# An antibody Fv against a helix-turn-helix protein

The target is an HTH cro/C1-type domain-containing protein from Eubacteriales, possibly a single domain of it: MLREIVDELTSIRIKNKITMDELSLRSGVSQKHISNIENHRATPTIETLNKIANGLGVDIQLKISNHIPRNQKEVV

The starting antibody Fv is: VH: QVQLQQWGAGLLKPSETLSLTCAVYGVSFSGNDYYWIRQPPGKGLEWIGEISKSGIITYNPSLKSRVTISVDTSKNQFSLKLSSVTAADTAVYYCARESIRIIRMRLVVEIIWGQGTMVTVSS VL: DIQMTQSPSSLSASVGDRVTITCRASQSVLFLLNWYQQKPGKAPKLLIYAASSLESGVPSRFSGSGSGTDFTLTISSLQPEDFATYYCQQSLREPYTFGQGTKLEIK

Computed backbone of the complex, before any changes:
Amino acid sequence: MLREIVDELTSIRIKNKITMDELSLRSGVSQKHISNIENHRATPTIETLNKIANGLGVDIQLKISNHIPRNQKEVV
Amino acid sequence: QVQLQQWGAGLLKPSETLSLTCAVYGVSFSGNDYYWIRQPPGKGLEWIGEISKSGIITYNPSLKSRVTISVDTSKNQFSLKLSSVTAADTAVYYCARESIRIIRMRLVVEIIWGQGTMVTVSS
Amino acid sequence: DIQMTQSPSSLSASVGDRVTITCRASQSVLFLLNWYQQKPGKAPKLLIYAASSLESGVPSRFSGSGSGTDFTLTISSLQPEDFATYYCQQSLREPYTFGQGTKLEIK
């Protein structure tokens, strides 16, 4: 199932003409790590997979909390 | 409506080759994953192998030396062969179709199973 | 191989009861866990995929939760048609292993 989810995300990236560098900027995931994930050389964490999906505008409804920005929480 | 129908010989002697076929109706055959799963009587489920939507075929290591999965895209069919059967291969055999899509920015998974084929390996 | 262990192996409950079944993986499977219902003489039916996503046409009394190694299937108000055997399956890494099953009997 993971390979198919990753392949669907990759297809969305390519069809929308989004480069790995642009996805890296959107997601906060390094271009090298995106490349390794897309080519099935690395298994992403739930957090990483969610970051990539959100960078493509996809909500895959992973049951993890997104990190609340540290500066917002720690100042209070 | 998606429907899987499976067939093949249900009674085998030891050392024979099990051969089952699964046909897919009501949907496009391409772009999906296709599985074989078995269930010994009164026992749990065992994944045998798959053909992925990219055409990659993989097998359970426990069966890899005896199992072959093949596809006939012109007939929307895929098949299982299991060689050198023994009584331990007695089970209900199921085919399945897995569709994984992102639709309206959401993950959608559908898994549809065939009706099952009881395969008995006599002594 | 990733081992999947279900608990309990069997249980009896009454119509209207809340039922909980657990599944534990020998290593993390992320969120990639399916739940199936199987009635006697029938093929398994997908209830839940990706730990918590309800399959189309499945009643809302079924819910799933968990991630990593520990997962739960819950039936909020048991119905007579819910007596069956329930299986979890990890879908992270081949071979895609199943739990041993949980037989649910209606009192």

Binder residues carry H: for the heavy chain or L: for the light, numbered sequentially along each chain; unprefixed residues are the target's. The site includes Met1, a helix bearing Leu2, Glu4, Ile5, Glu8, Leu9 and Ile12, the helical residues Ile46 and Leu49, and the loop from Gly57 to Leu62.

Every structure here, and every verdict on whether binding rises, falls or holds, comes from computation rather than measurement. Each mutant is compared with the template, the best design so far.

## CDR-H3 and the light-chain loops

H:Met105 lies against Gly57 and L:Ser91 against Met1, and they form backbone hydrogen bonds with Asp59 and Met1 respectively. What do H:M105R and L:S91M do together?

Result: The mutant ranks better and becomes the template. Both positions keep their contacts, and L:Tyr96 gains a hydrogen bond to the Met1 backbone. A snugger fit around Met1 may explain this, though neither mutation is tested alone.

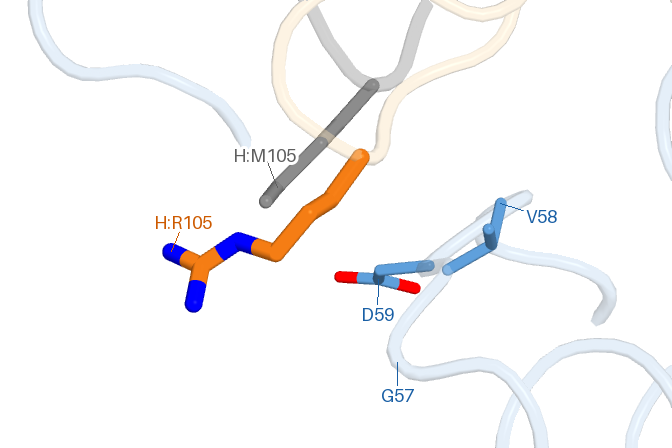
H:M105R beside Gly57, Val58 and Asp59, with the old side chain gray, the new one orange and target residues blue. The close-ups each come from a single predicted structure, whose polar contacts are dashed; the description keeps to bonds found in a majority of the models.

H:Arg106 forms a salt bridge with Glu74, while L:Ser53 has no lasting contact. How does H:R106N with L:S53E fare?

Result: It ranks far lower. H:Asn106 only grazes Asp59, and L:Glu53 only grazes Gln61. Losing the bridge while adding negative charge is a plausible cause.

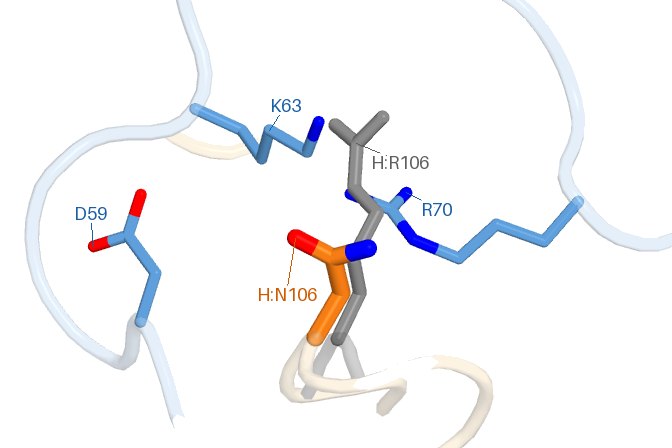
H:R106N near Asp59, Lys63 and Arg70, with the old binder laid onto the new pose.

H:Ile100 packs against Met1 and Glu4, and L:Met91 also holds Met1. What follows from H:I100D and L:M91I?

Result: The predicted effect is strongly negative, and no reliable pose emerges. Aspartate beside Glu4 probably brings repulsion, and a branched isoleucine may also crowd Met1.

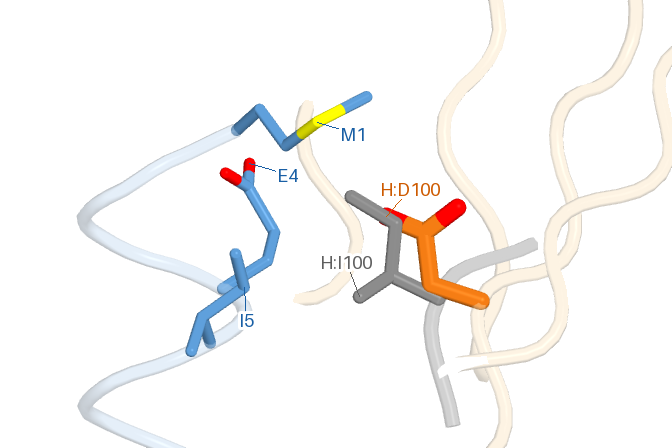
H:I100D near Met1, Glu4 and Ile5, with the mutant laid onto the template's pose.

## Around Glu4, Glu8 and Ile46

H:Lys53 touches Glu4 and pairs with Glu8, while L:Leu30 rests on Ile46. What happens with arginine at both, H:K53R and L:L30R?

Result: This mutant ranks much worse. H:Arg53 keeps the salt bridge, but L:Arg30 lies against Thr43 instead of Ile46 and the pose shifts. H:Val109 leaves Met1, L:Phe31 leaves Ile60, and L:Met91 loses its backbone bond. Ile46 probably needs a nonpolar partner.

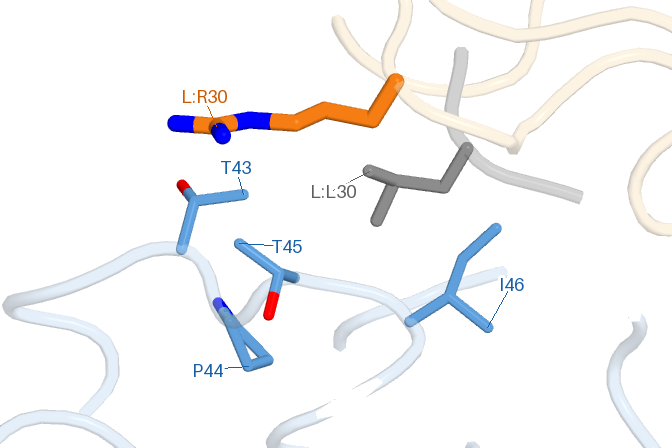
L:L30R beside Thr43, Pro44, Thr45 and Ile46.

Suppose H:K53R instead accompanies H:I103K, at a position with no steady target contact. Where does that pair rank?

Result: Higher, and both mutations enter the template. H:Arg53 packs on Glu4 and Glu8 and retains the bridge, while H:Lys103 makes no steady contact. Extra positive charge may suit this acidic helix. The comparison also points to L:L30R as the cause of the previous loss.

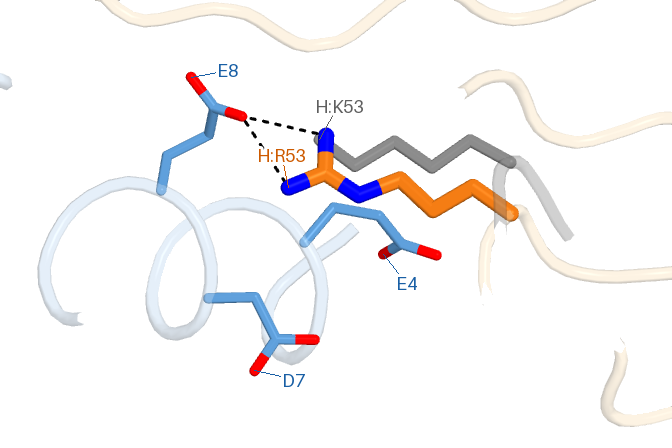
H:K53R beside Glu4, Asp7 and Glu8.

H:Glu98 sits close to the like-charged Glu4. What does H:E98A alone do?

Result: The predicted effect is positive, and the mutation is carried forward. The alanine has no steady contact, but the pose shifts, H:Arg106 packs on Leu62, and L:Glu94 forms a salt bridge with Arg3. Relief of repulsion is the likely reason.

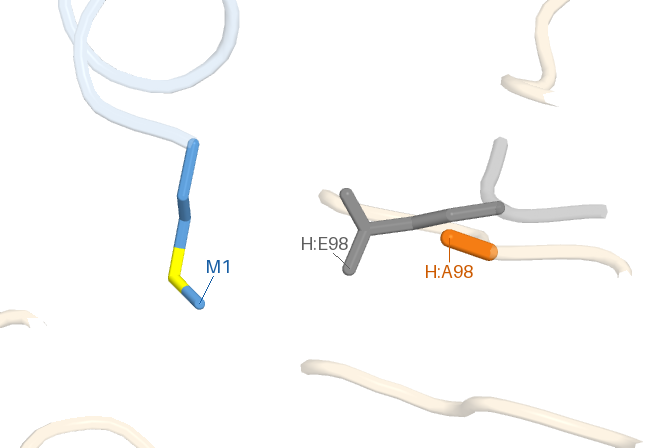
H:E98A with the target's Met1.

H:Arg53 contacts both Glu4 and Glu8. Does reverting it with H:R53K matter?

Result: The ranking hardly moves, so arginine stays. Lysine gives up the packing but still pairs with Glu8, suggesting that either positive side chain serves.

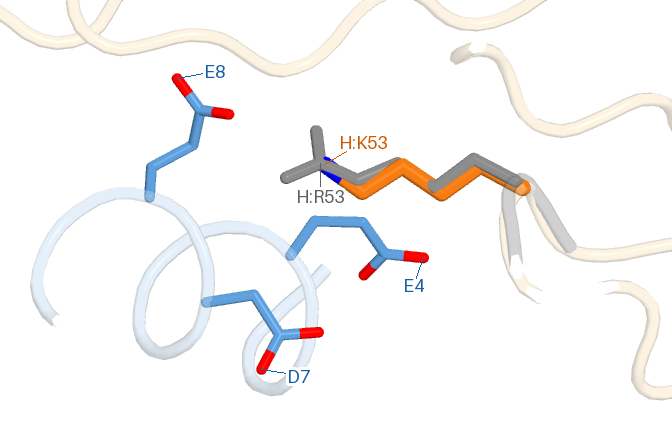
H:R53K beside Glu4, Asp7 and Glu8.

## The nonpolar patch and the N-terminus

H:Leu107 packs on Ile5 and Ile60, whereas H:Arg104 has no steady partner. How do H:R104Y and H:L107E affect the design?

Result: It becomes far inferior by the score and adopts a different pose. H:Glu107 now pairs with Arg13, packs on Thr19 and Met20, and hydrogen-bonds to the Met20 backbone; H:Tyr104 stays free. A charge is probably hard to bury between two isoleucines.

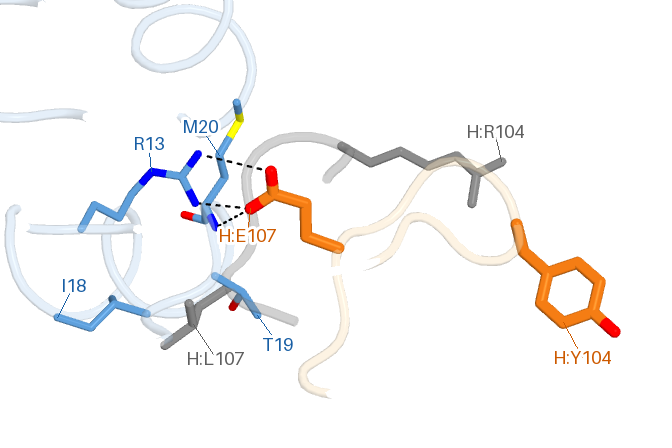
H:L107E and H:R104Y with Arg13, Thr19 and Met20, the old binder laid onto the new pose.

What if the same two positions both receive nonpolar side chains, through H:R104M and H:L107F?

Result: Again the mutant ranks far lower. H:Phe107 touches Met1 and Ile5 but not Ile60, L:Phe31 loses Ile46, and H:Met104 finds no steady partner. The ring may fit poorly, although both mutants also remove H:Arg104, whose charge could matter at a distance.

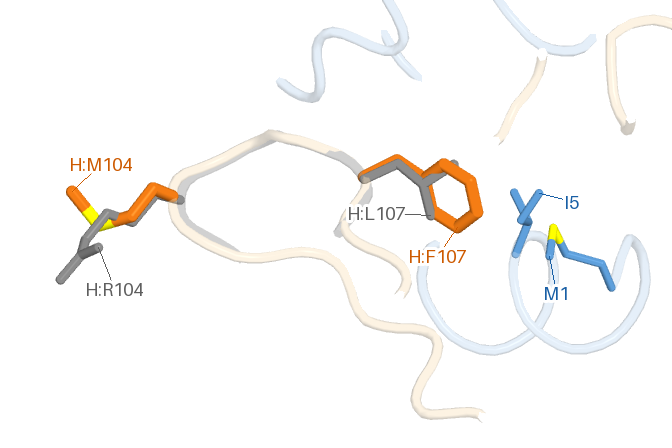
H:L107F and H:R104M with Met1 and Ile5, the old binder laid onto the new pose.

L:Leu92 packs against Leu2. What comes of L:L92M?

Result: The predicted effect is neutral, and the template stands. Methionine covers Leu2 too, apparently an adequate nonpolar substitute. The bridge from L:Glu94 to Arg3 disappears at no evident cost.

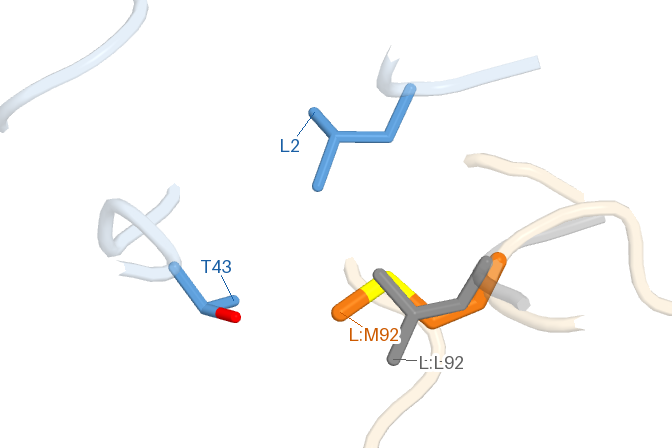
L:L92M beside Leu2 and Thr43.

H:Ile100 contacts Met1 and Glu4, and L:Leu32 contacts Met1 and Leu2. How does H:I100S with L:L32R compare?

Result: It ranks far worse, with no dependable pose. Both mutations put polar groups where nonpolar ones covered Met1, so either could be responsible.

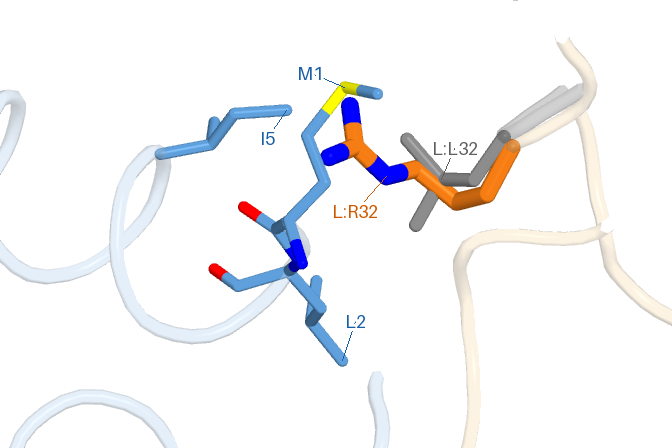
L:L32R near Met1, Leu2 and Ile5, with the mutant laid onto the template's pose.

## The acidic helix and the Gly57 loop

H:Arg53 bridges to Glu8. H:Arg105 lies on Gly57, bonds to the Asp59 backbone and sits near the like-charged Arg70. What is the effect of H:R53L with H:R105Y?

Result: The pair is inferior by the score. H:Tyr105 keeps the backbone bond and Gly57 and adds Val58, but H:Leu53 only brushes Glu4. The lost Glu8 bridge is the likelier cause, although the Arg3 bridge also goes.

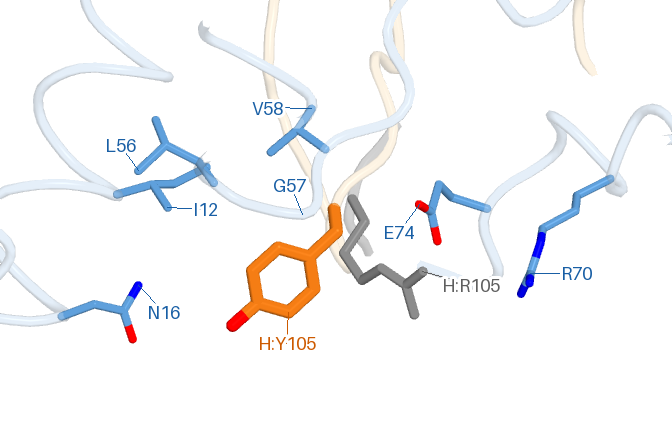
H:R105Y near Gly57, Val58 and Arg70.

H:Asp33 presses against Glu4, acid against acid. What does H:D33G bring?

Result: Essentially no change in rank, and it is not kept. Glycine makes no steady contact, so lost packing may cancel any relief of repulsion.

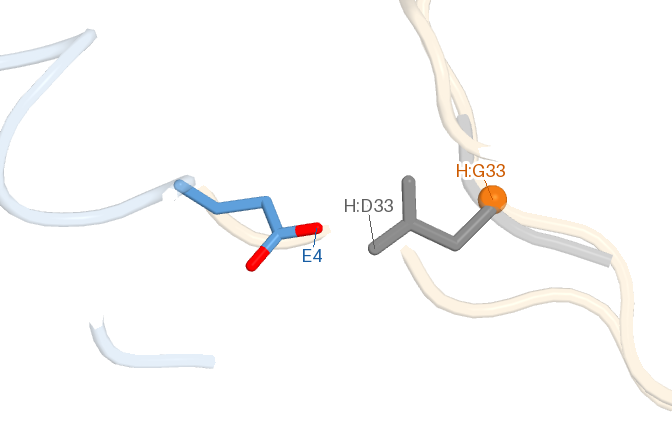
H:D33G beside Glu4.

With H:Arg105 on Gly57 and close to Arg70, how does the reversion H:R105M rank?

Result: About level, leaving arginine in place. Methionine keeps the Gly57 contact and the bond to Asp59, so this position seems to work mainly through its backbone. That hints, without proof, that L:S91M drove the first gain.

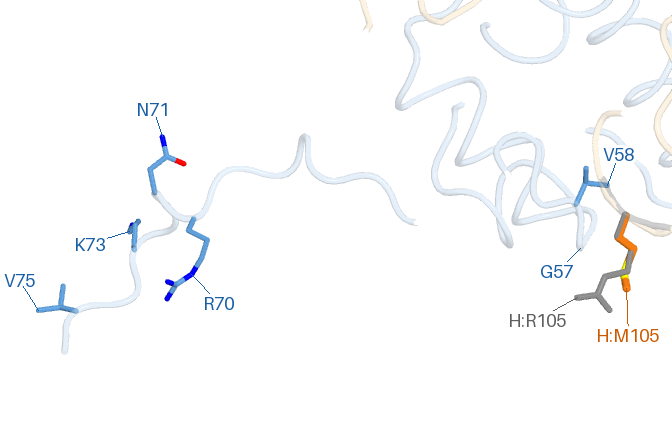
H:R105M near Gly57, Val58 and Arg70.

## Around Leu62, Ile60 and Met1

H:Arg106 packs on Leu62, and L:Tyr96 hydrogen-bonds to the Met1 backbone. What do H:R106P and L:Y96E produce?

Result: The mutant ranks much lower, and its placement is uncertain. Proline may distort CDR-H3 next to the bond with Asp59, while glutamate removes the tyrosine hydroxyl and adds an acid near an acidic helix.

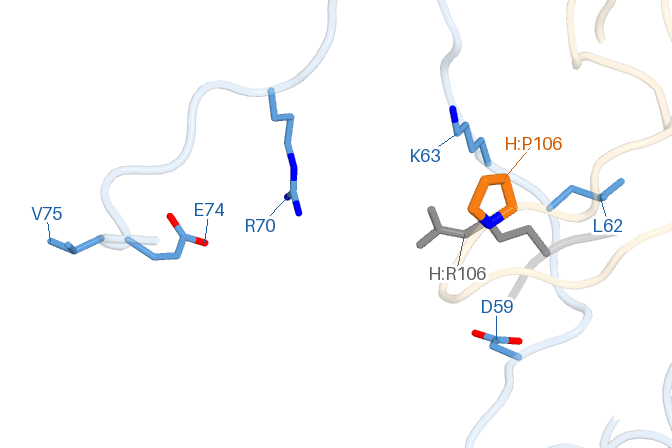
H:R106P near Asp59, Leu62 and Glu74.

H:Leu107 lies on Ile5 and Ile60, and L:Leu92 on Leu2. What about H:L107S with L:L92Y?

Result: The predicted effect is sharply negative, and the model settles on no trustworthy pose. Serine is probably too small and polar to replace leucine, though tyrosine may also crowd Leu2.

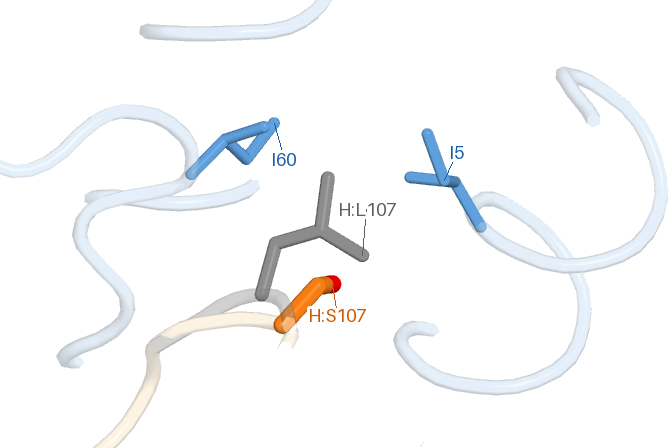
H:L107S near Ile5 and Ile60, with the mutant laid onto the template's pose.

L:Asn34 makes only glancing contact with Met1. What does L:N34M change?

Result: The two designs rank about equally, and the template is retained. L:Met34 packs on Met1, while the Arg3 bridge is lost. Met1 may already be well enough enclosed.

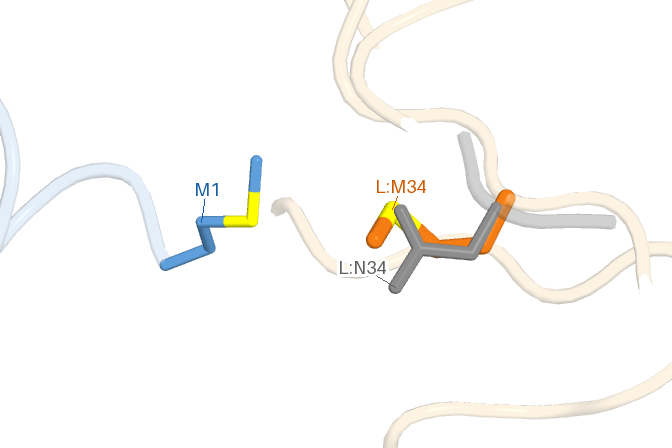
L:N34M beside Met1.

## What the target wants

The best design carries H:K53R, H:E98A, H:I103K, H:M105R and L:S91M. It ranks far higher than the start and has a confidently predicted interface.

Its sequence is: VH: QVQLQQWGAGLLKPSETLSLTCAVYGVSFSGNDYYWIRQPPGKGLEWIGEISRSGIITYNPSLKSRVTISVDTSKNQFSLKLSSVTAADTAVYYCARASIRIKRRRLVVEIIWGQGTMVTVSS VL: DIQMTQSPSSLSASVGDRVTITCRASQSVLFLLNWYQQKPGKAPKLLIYAASSLESGVPSRFSGSGSGTDFTLTISSLQPEDFATYYCQQMLREPYTFGQGTKLEIK

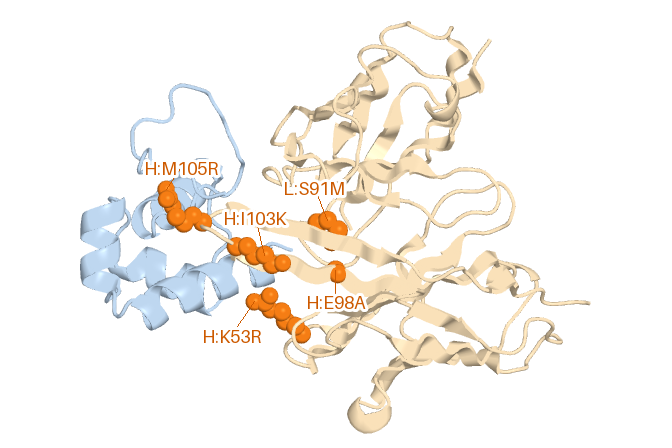
The final complex, target pale blue and binder pale orange, with side chains that differ from the start as orange spheres.

The predictions favor nonpolar cover for the N-terminus, from H:Ile100, H:Val109, L:Leu32 and L:Met91 on Met1 and leucine or methionine at L:92 on Leu2, with L:Tyr96 bonding to the Met1 backbone. They also favor keeping H:Leu107 on Ile5 and Ile60, and L:Leu30 on Ile46. H:Ile102 and L:Phe31 extend this nonpolar packing but are never varied.

At the acidic helix, the preference is for arginine or lysine at H:53 facing Glu8, which H:Arg101 also pairs with, and for alanine over glutamate at H:98. H:105 holds Asp59 through its backbone and accepts arginine or methionine, while the bridge to Arg3 appears dispensable.

The predictions disfavor charged or small polar groups at the nonpolar contacts, new acids near Glu4, and replacement of H:Arg104, H:Arg106 or H:Leu107. These warnings all rest on paired mutations, so the share of each position remains an inference.